# Reading an antibody interface, one mutant at a time

An aspartate, the second in a run of four, sits near the middle of this binding site, with more acidic residues and a patch of phenylalanines nearby. It belongs to our target, a carrier domain-containing protein from a Bacteroidota bacterium. The binder is an antibody Fv.

Target sequence: MSDKLKIEEALFAYVKENTYKETDSLTADTMLFVEGIFDSMGFALLLDHLEEAFGVSPDDDDLVEENFESINAIVAFIEKKRLSDS

Starting design: VH: QVQLVQSGAEVKKPGASVKVSCKASGYTFTKSKMSWVRQAPGQGIEWMGWIRPDNGETNYAQKVQGRVTMTTDRSTSTAYMDLRSLRSDDTAVYYCAREAPDRNGGRRRLSAMGVWGQGTTVTVSS VL: DVVMTQSPLSLPVTLGQPASISCRSSQSDLTIVEQMLINWFQQRPGQSPRRLIYKLYYRDSGVPDRFSGSGSGTDFTLKISRVEAEDVGFYYCMQSLDGLYTFGGGTKVEIK

Modelled complex:
Amino acid sequence: MSDKLKIEEALFAYVKENTYKETDSLTADTMLFVEGIFDSMGFALLLDHLEEAFGVSPDDDDLVEENFESINAIVAFIEKKRLSDS
Amino acid sequence: QVQLVQSGAEVKKPGASVKVSCKASGYTFTKSKMSWVRQAPGQGIEWMGWIRPDNGETNYAQKVQGRVTMTTDRSTSTAYMDLRSLRSDDTAVYYCAREAPDRNGGRRRLSAMGVWGQGTTVTVSS
Amino acid sequence: DVVMTQSPLSLPVTLGQPASISCRSSQSDLTIVEQMLINWFQQRPGQSPRRLIYKLYYRDSGVPDRFSGSGSGTDFTLKISRVEAEDVGFYYCMQSLDGLYTFGGGTKVEIK
Repeated sequence: MSDKLKIEEALFAYVKENTYKETDSLTADTMLFVEGIFDSMGFALLLDHLEEAFGVSPDDDDLVEENFESINAIVAFIEKKRLSDS
Repeated sequence: QVQLVQSGAEVKKPGASVKVSCKASGYTFTKSKMSWVRQAPGQGIEWMGWIRPDNGETNYAQKVQGRVTMTTDRSTSTAYMDLRSLRSDDTAVYYCAREAPDRNGGRRRLSAMGVWGQGTTVTVSS
Repeated sequence: DVVMTQSPLSLPVTLGQPASISCRSSQSDLTIVEQMLINWFQQRPGQSPRRLIYKLYYRDSGVPDRFSGSGSGTDFTLKISRVEAEDVGFYYCMQSLDGLYTFGGGTKVEIK
């Protein structure tokens, strides 16, 4: 429970620092790709960040929009991946 | 070190079947999808399908659907590709290729076809 | 079914000069995540293919930094910043989409 909130807060900080888009209205449900917060290079850097900050290394099968489209999705993915990798 | 060692060359007649083996070593066999591809003489690479060793799930290319069966034997860390009803245009080098870690130094992020077998030549002629 | 179209089919290059190989997906509505699932393979004469680039941008282990991948939408590129003699051979793009893998037709790189 508290780990989920720590992950969410870290992701909010990361997104705010790593986009050219205005983030005053950013929420955990904001559609990061649809709203242009990340493009393909931004997504590649996000994947590097997930590995560095959370020890999570997505496989090719993990690379579906559902897993990364919002902060909520990424939090859920991190939690799921940690369970399967342990 | 990671290796994929394939069975030897085969010569077959039209209508026969061939079963190519691919023995894996140097990693946990069940954690990586194994793909099979082929390359006809002077041609490009054609993907045939993959298998997940842990649960037996397969996905086959449309062109070979119905003629191919991919299996594994976890006790020997070996993948198999069985192609039936052979035709002369099945003459090719057949490769196995597995998902492999895609970074130096130890994260286990797997990406497709990072390690390849040496190839198995299958010749189909009358 | 996805078709991956490579160009050029044959690429004669001068040693030390840059080279560029293009690959285009027939699937026009790729998401940002799907655009990442592009891989590049090298096949030297007489050898098995080897992976060069995975996930659009990343060099595989042991691949020199003169190789780079890029692209967006449906158009993807492999670049060699300074071609060396050992770079001769065939290059293939591959897209992973919906659990299916699709190779491009290949590009032959040769020294002129």

Nothing here is measured: every structure and every change in binding is a model's prediction.

HC and LC mark the antibody's heavy and light chains, each numbered sequentially. Residues without a prefix, such as that aspartate, D60, are the target's. A script picks the mutations, and each mutant is compared with the working design, the best so far.

## 1. HC R52L and LC Y58L

Problem: What happens with HC R52L in CDR-H2 and LC Y58L in CDR-L2?

Solution: Predicted affinity falls, and the starting design stays. HC R52 forms a salt bridge with D61, while LC Y58 hydrogen-bonds to D48 and the A44 backbone. Leucine's side chain can do neither job, but the mutant cannot be placed reliably on the target, so its contacts are unknown.

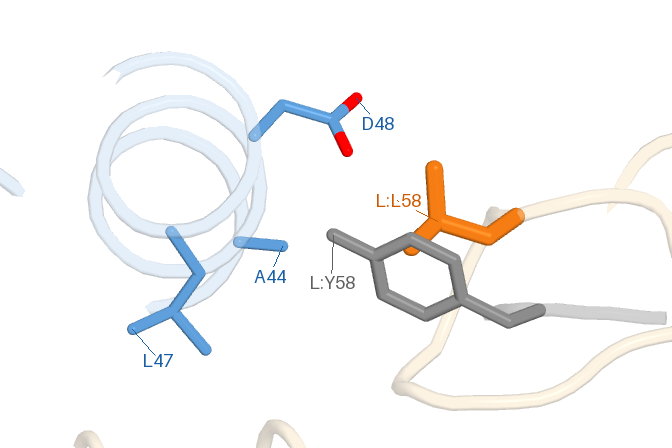
LC Y58L beside target A44, L47 and D48, with the old side chain gray, the new one orange and the target's residues blue. Dashes in these pictures mark polar contacts in a single prediction; the text goes by what most predictions agree on, which may be fewer bonds.

## 2. HC R108H/L110Q

Problem: How does CDR-H3 take to HC R108H/L110Q?

Solution: The mutant outperforms in silico and becomes the working design. HC R108 only grazes S57, whereas the histidine hydrogen-bonds to D48, E51 and, through backbone, S57. HC Q110 gives up the leucine's backbone bonds to D59 and D60. The histidine's new bonds may outweigh that loss, though neither mutation is tested alone.

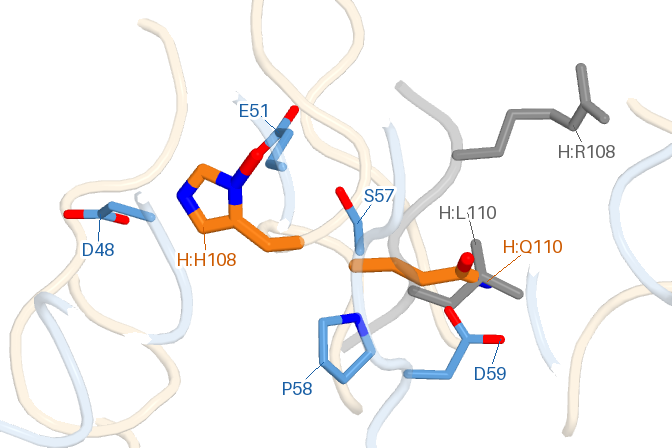
HC R108H/L110Q near target D48, E51, S57, P58 and D59, with the old binder laid onto the new pose.

## 3. HC Q110L/S111L

Problem: What does HC Q110L/S111L do in the same loop?

Solution: It brings a predicted loss and is dropped. HC L110 recovers its backbone bonds to D59 and D60, but HC L111 lacks the serine's hydrogen bond to D60, and LC K55 loses its salt bridge there. That carboxylate plausibly favors polar neighbors.

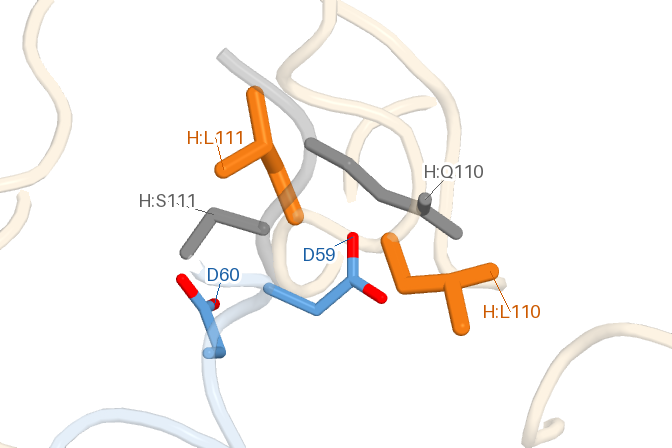
HC Q110L/S111L near target D59 and D60, with the old binder overlaid on the new pose.

## 4. HC S111N and LC V33Y

Problem: How does HC S111N fare alongside LC V33Y in CDR-L1?

Solution: Predicted affinity is lower, so the working design stands. LC Y33 keeps the valine's contacts with F33, F43, L63, V64 and E65, and adds F68. HC N111, although polar, loses hold of D60, and the bridge from HC R52 to D61 goes too. Either mutation could be responsible.

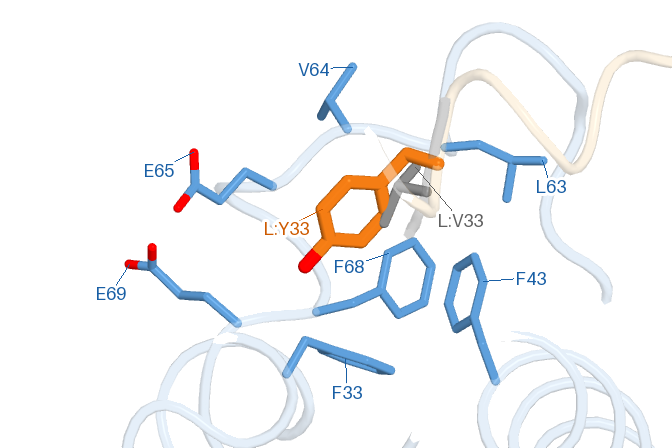
LC V33Y among target F33, F43, L63, V64, E65, F68 and E69.

## 5. LC V33I/Y57F

Problem: What comes of LC V33I/Y57F, spanning CDR-L1 and CDR-L2?

Solution: Predicted affinity rises, and both mutations carry forward. Isoleucine keeps the valine's branched shape and extends to F68, perhaps filling the hydrophobic pocket better. LC F57 still lies against S40, M41 and A44, without the tyrosine's hydrogen bonds to S40 and the M41 backbone. Those bonds appear dispensable.

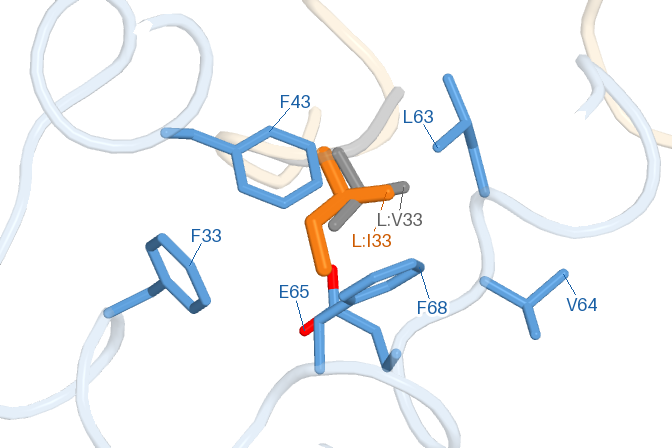
LC V33I among target F33, F43, L63, V64, E65 and F68.

## 6. HC S111L and LC L37I

Problem: What about HC S111L paired with LC L37I in CDR-L1?

Solution: This pair underperforms in silico and is set aside. LC I37 keeps the leucine's contact with L63 but not with D60. The bonds from HC S111 and LC K55 to D60 also disappear, so the likely cost is a looser hold on that aspartate.

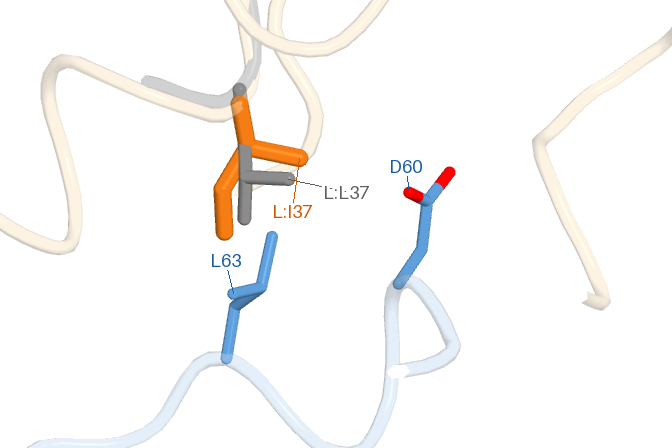
LC L37I next to target D60 and L63.

## 7. HC R52N/R107Y

Problem: Where does HC R52N/R107Y, in CDR-H2 and CDR-H3, leave the design?

Solution: Predicted affinity falls sharply, and the mutant is discarded. The arginines form salt bridges with D61 and D48, respectively. HC N52 finds no lasting partner, and HC Y107 only brushes D48 and E51. Removing positive charge probably hurts against so acidic a surface.

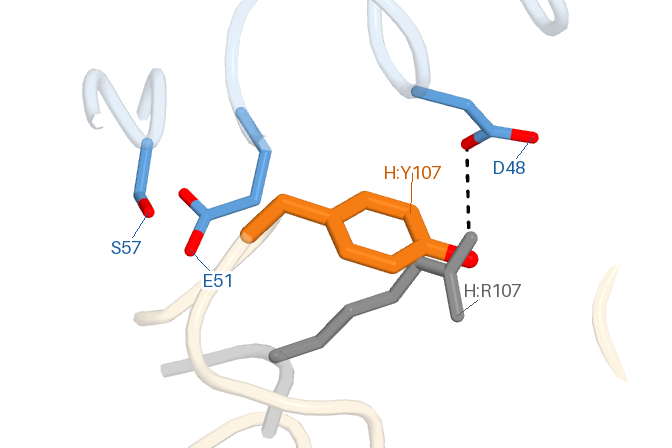
HC R107Y near target D48, E51 and S57.

## 8. LC T31H/M36W

Problem: How does CDR-L1 respond to LC T31H/M36W?

Solution: The predicted loss is large, and neither mutation is kept. LC H31 preserves the threonine's hydrogen bond to E65. LC W36 adds L47 and L63 to the methionine's contacts with F43 and A44. However, LC I33 slips off F33 and HC S111 releases D60, suggesting that the added bulk disturbs the fit elsewhere.

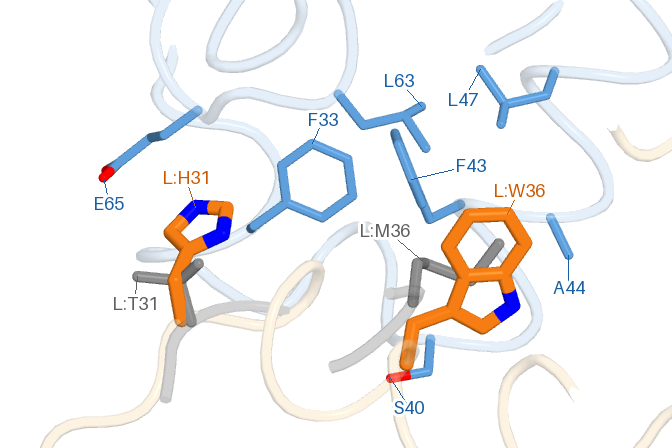
LC T31H/M36W with target F33, S40, F43, A44, L47, L63 and E65.

## 9. LC I33S/L37R

Problem: What follows from LC I33S/L37R in that same loop?

Solution: Predicted affinity is far lower, leaving the working design in place. LC I33 sits among the target's phenylalanines, and LC L37 rests on D60 and L63. A small polar residue and a charged one may suit these spots poorly, but the mutant's pose is too uncertain to tell.

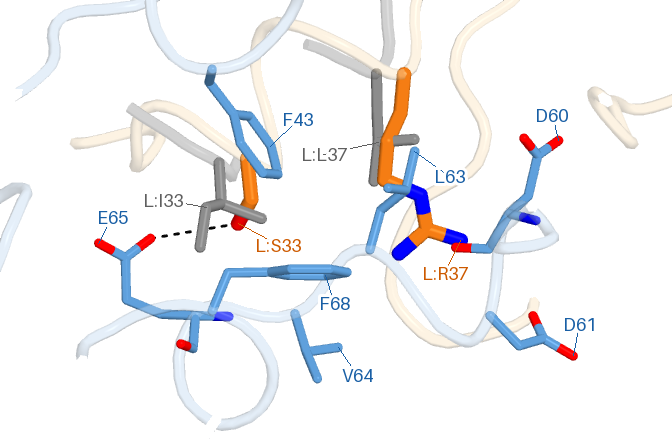
LC I33S/L37R near target F43, D60, D61, L63, V64, E65 and F68.

## 10. LC M36F/Y58F

Problem: What is the effect of LC M36F/Y58F, in CDR-L1 and CDR-L2?

Solution: A large predicted gain makes this the working design. LC F36 covers S40 and L47 as well as F43 and A44, and its flat ring may suit this mostly nonpolar helix face. LC F58 sheds the tyrosine's hydrogen bonds and rests on A44. Elsewhere, new hydrogen bonds link LC K55 to the P58 backbone and LC S96 to D60. The credit belongs to the pair.

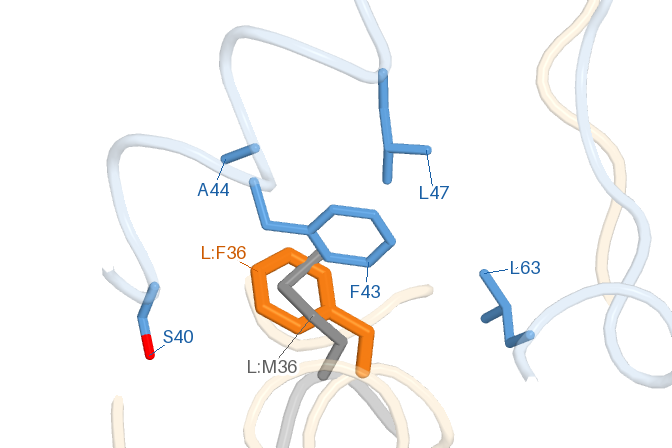
LC M36F against target S40, F43, A44, L47 and L63.

## 11. HC E99K and LC S96D

Problem: What happens when HC E99K in CDR-H3 joins LC S96D in CDR-L3?

Solution: Predicted affinity falls, and both are left behind. HC K99 replaces a like-charge encounter with D59 by salt bridges to D59, D60 and D61. LC D96, though, trades the serine's hydrogen bond for a negative charge beside D60. That repulsion may mask a benefit from the lysine.

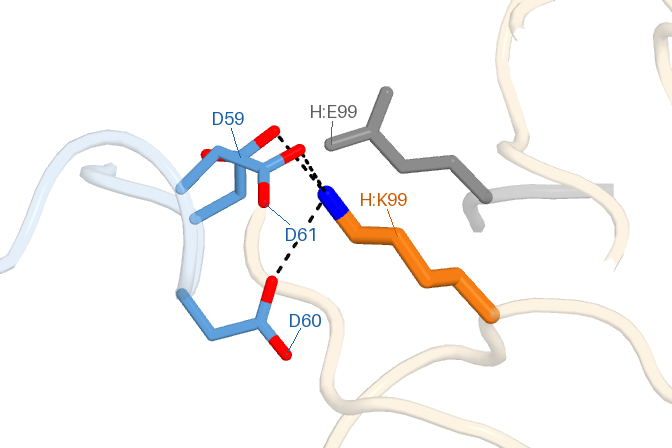
HC E99K facing target D59, D60 and D61.

## 12. HC S111R and LC I33Y

Problem: How do HC S111R and LC I33Y fare together?

Solution: They underperform badly in silico and are not retained. Despite its charge, HC R111 makes no stable contact, and both the serine's bond and the HC A112 backbone bond to D60 vanish. LC Y33 touches the same residues as isoleucine, so the contacts cannot show whether it adds to the loss.

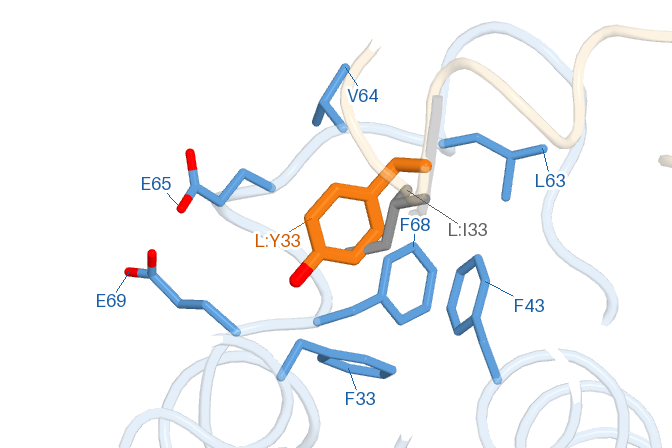
LC I33Y among target F33, F43, L63, V64, E65, F68 and E69.

## 13. LC I33V/F36G

Problem: What does LC I33V/F36G do to CDR-L1?

Solution: Predicted affinity drops steeply, so the working design holds. LC V33 falls short of F68, and LC G36 abandons the ring's contacts with S40, F43, A44 and L47. Valine also features in earlier working designs, which makes glycine the likelier main cause.

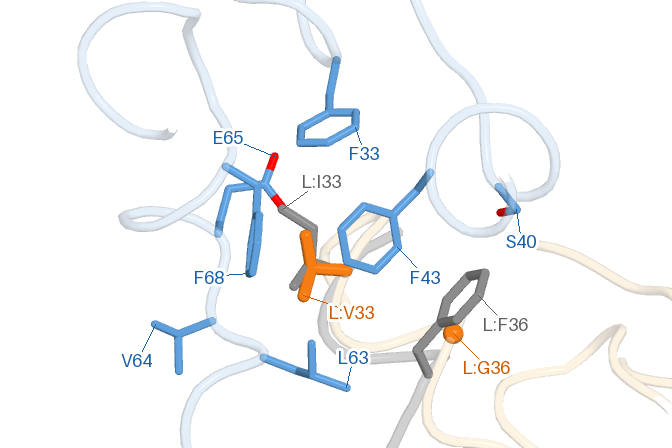
LC I33V/F36G with target F33, S40, F43, L63, V64, E65 and F68.

## 14. LC L37F/S96F

Problem: How does LC L37F/S96F, in CDR-L1 and CDR-L3, turn out?

Solution: The result is a heavy predicted loss, and the pair is dropped. LC F37 contacts D60 and L63 as leucine does, but LC F96 cannot replace the serine's hydrogen bond to D60. HC S111 and HC A112 lose theirs too, perhaps because the rings crowd the aspartate.

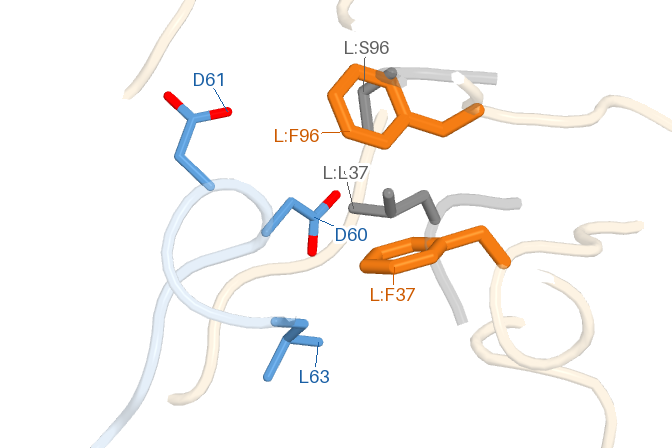
LC L37F/S96F near target D60, D61 and L63.

## 15. HC E99Q and LC I32T

Problem: What results from HC E99Q in CDR-H3 with LC I32T in CDR-L1?

Solution: Predicted affinity is much lower, and the working design is unchanged. HC Q99 removes the like charge near D59, and LC T32 keeps the isoleucine's contacts with F33, D39 and S40. Neither change readily explains the loss, although LC L37 lets go of D60 and LC K55 of P58.

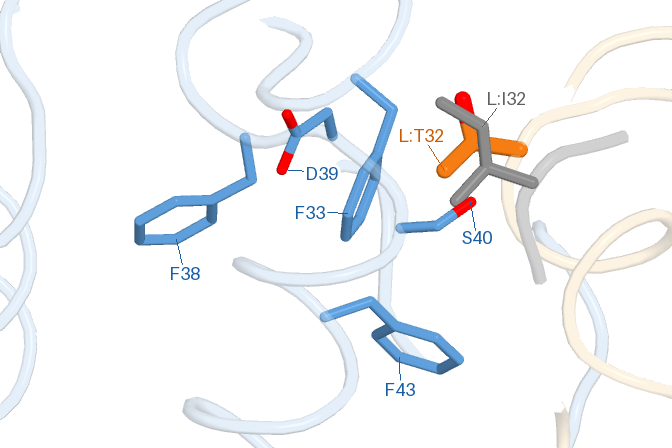
LC I32T beside target F33, F38, D39, S40 and F43.

## What this target wants

The best design is mutant 10, carrying HC R108H/L110Q and LC V33I/M36F/Y57F/Y58F. Its predicted affinity is far higher than the starting design's, and its interface is modelled with confidence.

Final design: VH: QVQLVQSGAEVKKPGASVKVSCKASGYTFTKSKMSWVRQAPGQGIEWMGWIRPDNGETNYAQKVQGRVTMTTDRSTSTAYMDLRSLRSDDTAVYYCAREAPDRNGGRHRQSAMGVWGQGTTVTVSS VL: DVVMTQSPLSLPVTLGQPASISCRSSQSDLTIIEQFLINWFQQRPGQSPRRLIYKLFFRDSGVPDRFSGSGSGTDFTLKISRVEAEDVGFYYCMQSLDGLYTFGGGTKVEIK

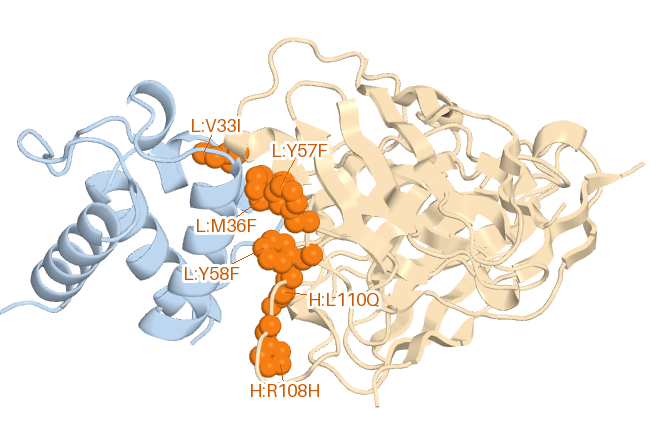
The final complex, with the target pale blue, the binder pale orange and the side chains that differ from the start as orange spheres.

Because mutations come in pairs, preferences at single positions are inferences. On the nonpolar patch, the predictions favor isoleucine at LC 33 among F33, F43 and F68, with LC I32 alongside and LC L37 on L63. They favor phenylalanines at LC 36, 57 and 58 around A44.

On the acidic side, they favor small hydrogen-bond donors at D60, namely HC S111 and LC S96, supported by LC K55 and the HC A112 backbone. HC K33 and HC R52 supply positive charge at D61, while HC R107, H108 and R109 gather around E51.

The predictions argue against bulk or negative charge beside D60, against stripping away the arginines at HC 52 and 107, and against shrinking the hydrophobic side chains of CDR-L1. Nor do they reward size for its own sake: mutants with tyrosine at LC 33 or tryptophan at LC 36 fare worse despite broad contact with the target.